Mutating a minibinder against a Spiroplasma DJ-1/PfpI protein

Target, a DJ-1/PfpI domain-containing protein from Spiroplasma: MKFALFLAPGFEEGEAIITTDVLRRGGEHVELISITNDLEVKSVHDVTIKADKLLADVKYEQYIGYILPGGRVGVENLMKSEIVKDWLIRANQEEKTIAAVCAAPQILGHLGILDNREATSYPGCTSGMEKAIYNDEMAAITDGHIITGASVGSTMNFALAIADKILGAEKVLALQNELVIRD

Starting binder, a 69-residue minibinder: GERERTRAKLERALARFAELAGDPDFSPLQRKPMIKYIFRLARSLGDEEGERRFRAYAERVSPAVMAKL

The site on the target combines a helical surface (N157, L160, A161, D164, A169, V172, L173, Q176), strand residues A140 to D143, and largely acidic loops (E118, N135 to M138, D183). Every residue named here with a number above 100 belongs to the target, and the rest belong to the binder. All structures and binding effects below are inferred by computation, not observed in experiments. Each variant is compared with the parent, the best design up to that point.

1. Q: Y37, in the binder's second helix, lies against target E137 and M138. Hypothetically, would Y37→E make this binder worse or better at binding?

A: Far worse, by prediction, so the parent stays. The variant has no reliable modelled pose, and its contacts cannot be read. Trading an aromatic ring for a negative charge beside E137 may be more than this starting interface can absorb.

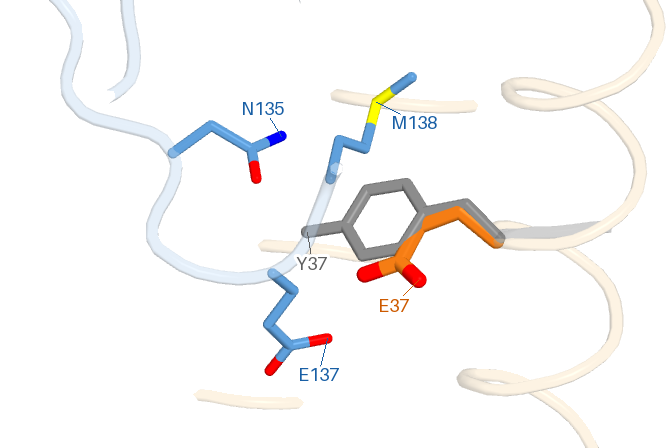
Y37→E laid onto the starting design's pose near N135, E137 and M138, with the old side chain gray, the new one orange and target residues blue. In every panel, a dashed line is a polar contact in that particular model; a bond that most other predictions lack is treated as absent in the text.

2. Q: L29, early in the second helix, rests on target L160 and D164. Would the L29→F variant be expected to bind better or worse than the parent?

A: Better, and it becomes the parent. F29 keeps both contacts and also reaches A161, V172 and Q176. The larger ring probably covers more of the nonpolar surface on the target's helices.

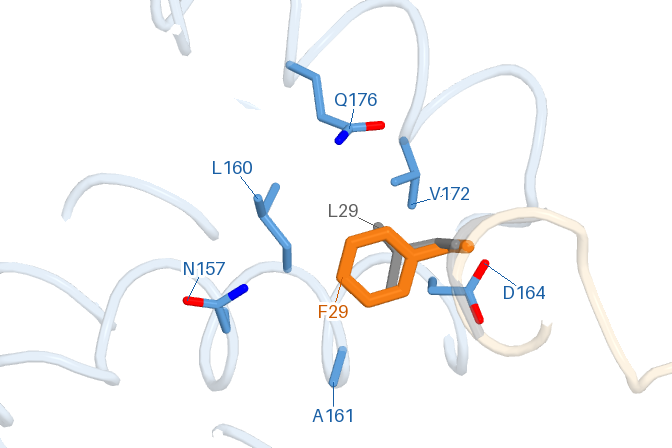
L29→F with target L160, A161, D164, V172 and Q176.

3. Q: P33, in the second helix, sits against target M138. Explain what P33→N does to predicted binding.

A: It enhances binding in the model and is carried forward. N33 hydrogen-bonds to target N157. Meanwhile, binder R16 switches its salt bridge from D143 to E118, and F29 loses touch with Q176. The gain may come from the new hydrogen bond, from removing a proline that strains the helix, or from both.

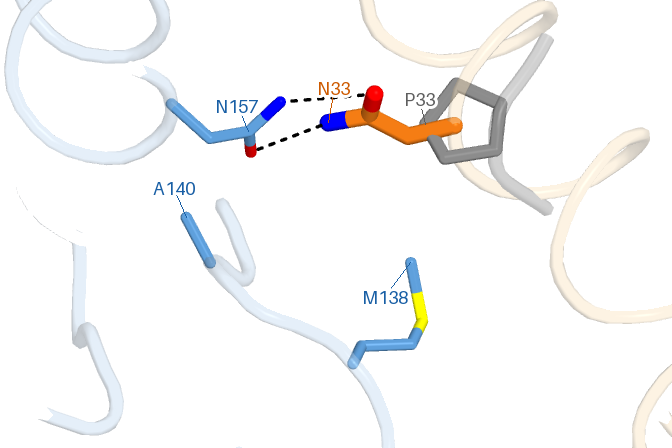
P33→N with target M138, A140 and N157.

4. Q: K68, in the fourth helix, only grazes target L173. Would K68→F, hypothetically, weaken or strengthen binding?

A: Neither, as computed, and the parent is retained. F68 finds no lasting contact with the target. This position seems too peripheral for a hydrophobic ring to help.

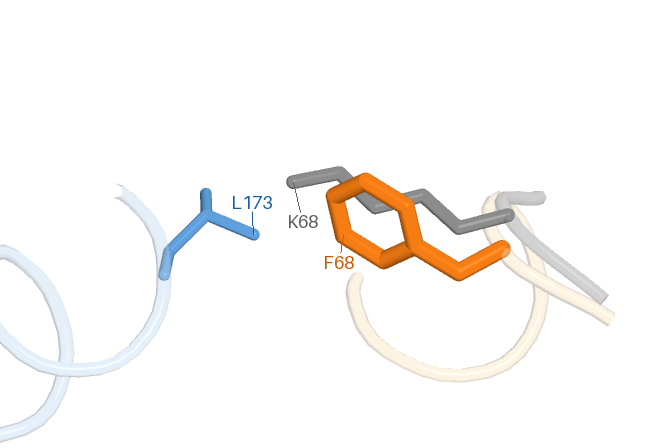
K68→F with target L173.

5. Q: In the present parent, Y37 hydrogen-bonds to target N135 and lies against E137 and M138. Is the Y37→E variant now predicted to bind better or worse?

A: About the same, so it is not adopted. E37 preserves all these contacts, while binder M34 settles against M138 and L41 against E137. The same mutation was very damaging in variant 1. Plausibly, F29 and N33 now hold the binder well enough that it depends less on the tyrosine. A mutation's effect can depend on the rest of the design.

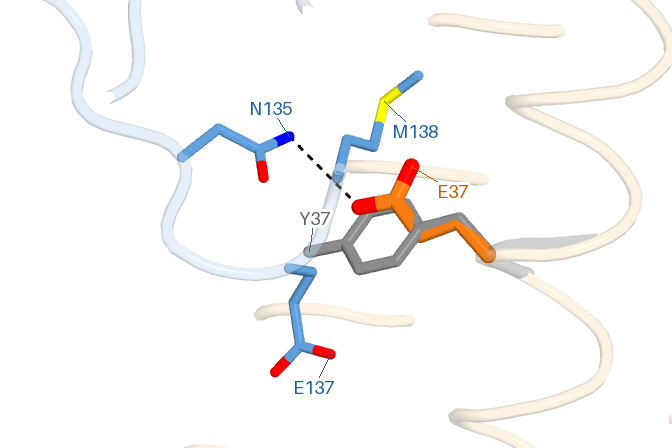
Y37→E with target N135, E137 and M138.

6. Q: Q30, in the second helix, leans on target T142. What does Q30→S do to modelled binding?

A: It impairs it, and Q30 stays. S30 loses T142 and only brushes D164. Serine is probably too short to reach the target's strand.

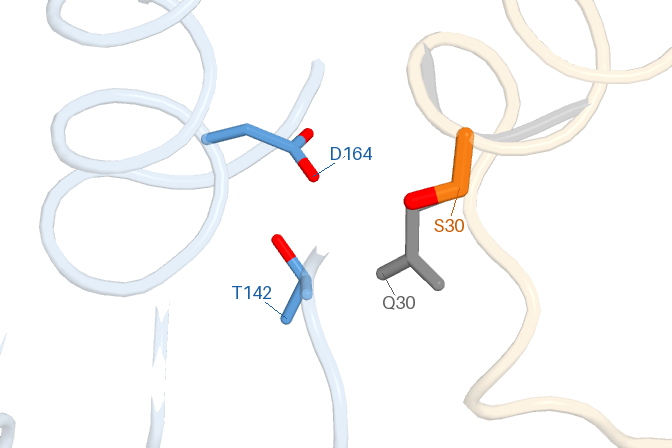
Q30→S with target T142 and D164.

7. Q: M34, in the second helix, makes marginal contact with target M138. Hypothetically, would M34→R make the binder worse or better?

A: Better, by prediction, and this is the new parent. R34 forms a salt bridge with E118 and packs against M138. Binder R16 also regains its bridge to D143, and Y37 rests against N135. Arginine likely suits this spot because its hydrocarbon stem can lie along methionine while its charged tip meets the acid.

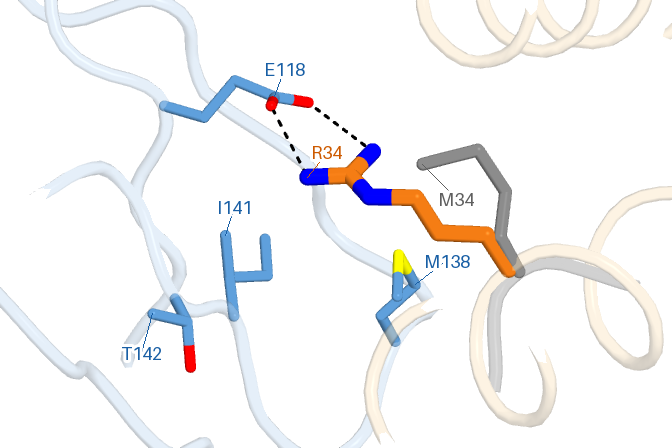
M34→R with target E118, M138, I141 and T142.

8. Q: K36, in the second helix, forms a salt bridge with target D183. Should the K36→R variant bind better or worse than the parent in the model?

A: About the same, so K36 remains. R36 keeps the bridge and adds some packing against D183. Either positive side chain appears to serve.

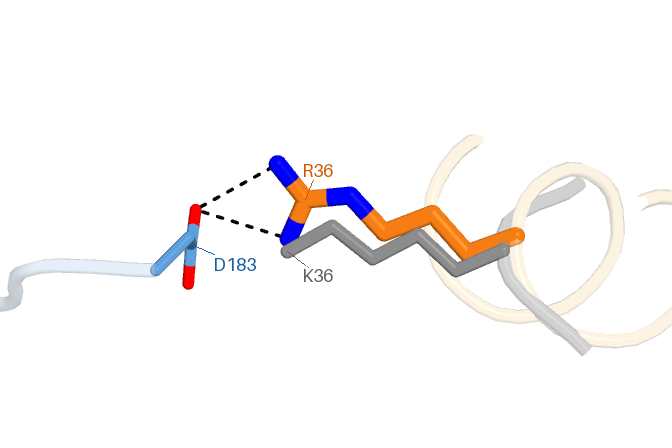
K36→R with target D183.

9. Q: L41, farther along the second helix, is only just in contact with target E137. Explain the predicted effect of L41→P on binding.

A: It impairs binding severely and is discarded. P41 has no persistent target contact, binder R40 loses its hydrogen bond to the E137 backbone, and R16 no longer packs against E118. Since leucine contributed little directly, the likely cause is structural: proline lacks the backbone NH that a helix needs, and may distort the binder's main contact helix.

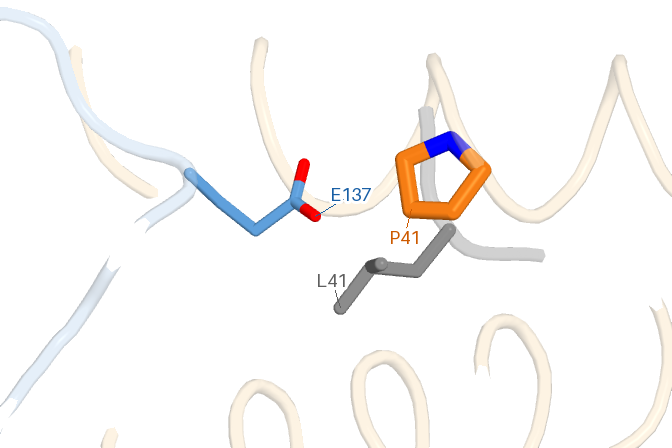
L41→P with target E137.

10. Q: F29 covers target L160, A161, D164 and V172. Would F29→R hypothetically hurt or help binding?

A: It is predicted to hurt, so F29 stays. R29 hydrogen-bonds to the side chain and backbone of N157 but keeps only L160 of the old contacts. N33 loses its own bond to N157, R40 its bond to the E137 backbone, and R16 its packing on E118. Polar bonds apparently cannot replace the ring's nonpolar coverage, and arginine may compete with N33 for the same partner.

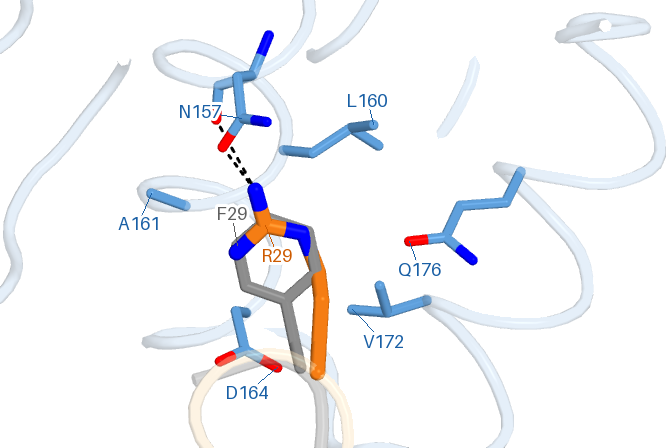
F29→R with target N157, L160, A161, D164 and V172.

11. Q: K9, in the first helix, forms salt bridges with target D136 and E137 and packs against the latter. Would the K9→V variant be expected to bind better or worse than the parent?

A: Worse, and it is set aside. V9 makes no stable target contact, although Y37 picks up a hydrogen bond to N135. A short, uncharged side chain presumably has neither the reach nor the charge for this acidic pair.

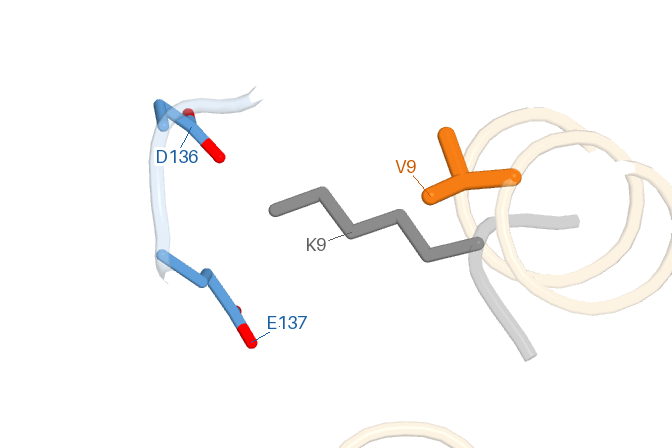
K9→V with target D136 and E137.

12. Q: R40, in the second helix, hydrogen-bonds to the backbone of target E137. What does R40→M do to computed binding?

A: It leaves it essentially unchanged, and the parent stands. M40 packs against E137, Y37 gains hydrogen bonds to N135 and E137, and R34 slips off M138. These shifts may cancel, or the original bond may be worth little.

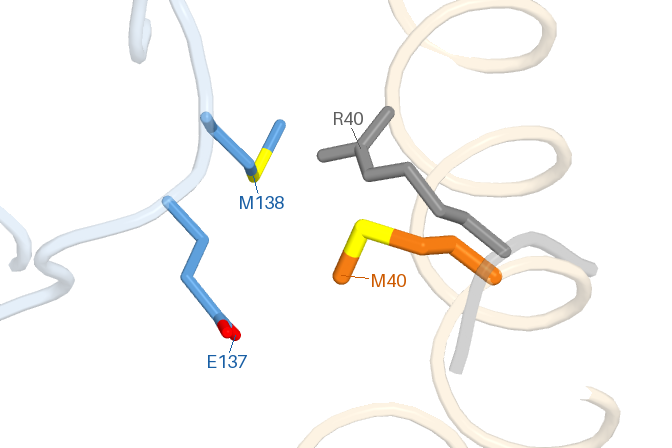
R40→M with target E137 and M138.

13. Q: K32, in the second helix, lightly touches target Q176 and D183. Hypothetically, would K32→R make binding worse or better?

A: Neither, by prediction, so K32 is kept. R32 does form a salt bridge with D183. That acid already pairs with binder K36, which may be why a second partner adds no clear benefit.

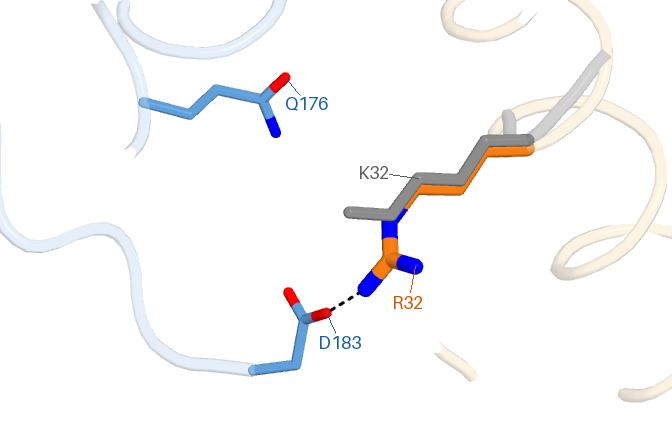
K32→R with target Q176 and D183.

14. Q: The parent's R40 still donates its hydrogen bond to the target's E137 backbone. Is the R40→K variant predicted to bind better or worse?

A: About the same, and the parent is unchanged. K40 only skims E137. Together with the methionine result, this suggests that the backbone bond is dispensable.

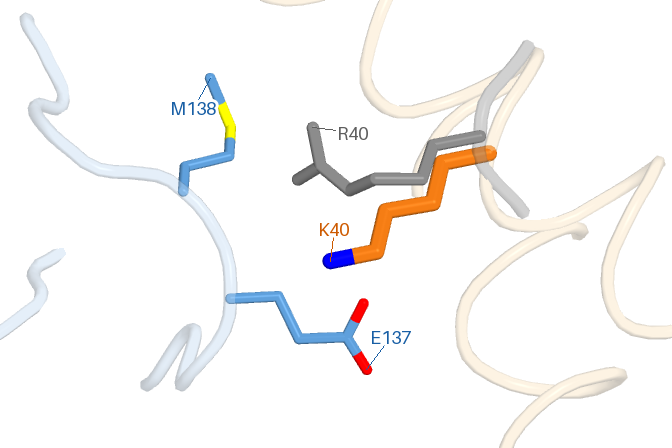
R40→K with target E137 and M138.

15. Q: K9 bridges target D136 and E137 in the parent. Explain what K9→Y does to modelled binding.

A: It impairs it, so lysine stays. Y9 makes only faint contact with D136, and both salt bridges are gone. Small valine and large tyrosine both fall short, which points to positive charge as the likely requirement.

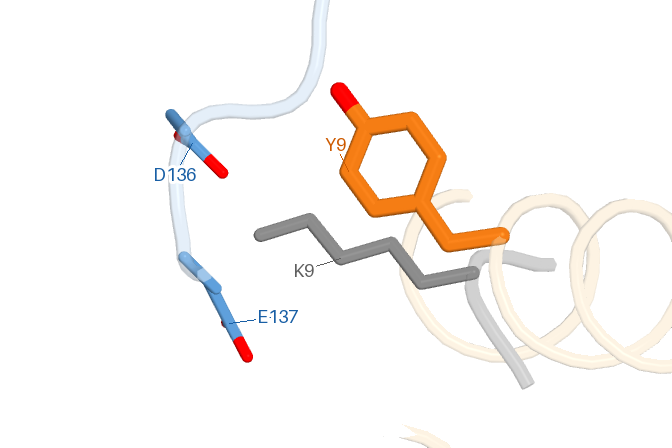
K9→Y with target D136 and E137.

The best design overall is variant 7, which carries L29→F/P33→N/M34→R. It has a confidently modelled interface and is predicted to bind far better than the start.

Final binder: GERERTRAKLERALARFAELAGDPDFSPFQRKNRIKYIFRLARSLGDEEGERRFRAYAERVSPAVMAKL

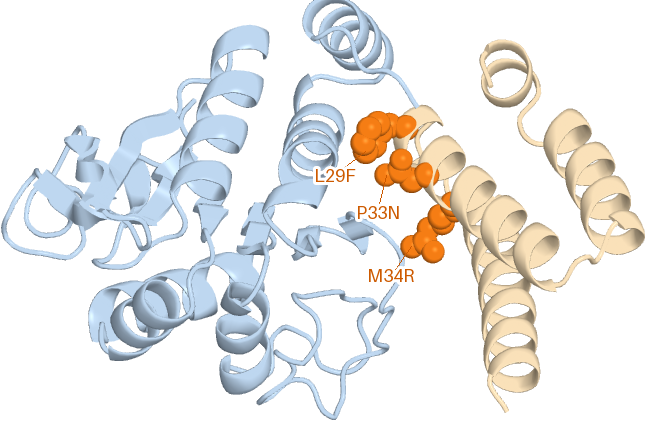
The final complex, with the target pale blue, the binder pale orange and the side chains that differ from the start as orange spheres.

The predictions favor a binder that combines a nonpolar anchor with well-placed positive charges. Position 29 does best with phenylalanine, of the residues tried, over target L160, A161 and V172. Position 33 favors asparagine facing N157, and position 30 favors glutamine's reach to T142. The acidic loops favor lysine at 9 for D136 and E137, and arginine at 34 for E118, with lysine or arginine equally suited to D183 at 36. Binder R16 bridges E118 and D143, S27 bonds to D164, and P28 rests on A169, though none of these three was mutated.

Positions 32, 40 and 68 tolerate the substitutions tried without predicted gain. Tyrosine is the safer choice at 37, where glutamate is tolerated only in the improved background. The predictions argue against removing the charge at 9, shortening 30 to serine, putting arginine on the nonpolar patch at 29, and placing proline in the contact helix at 41.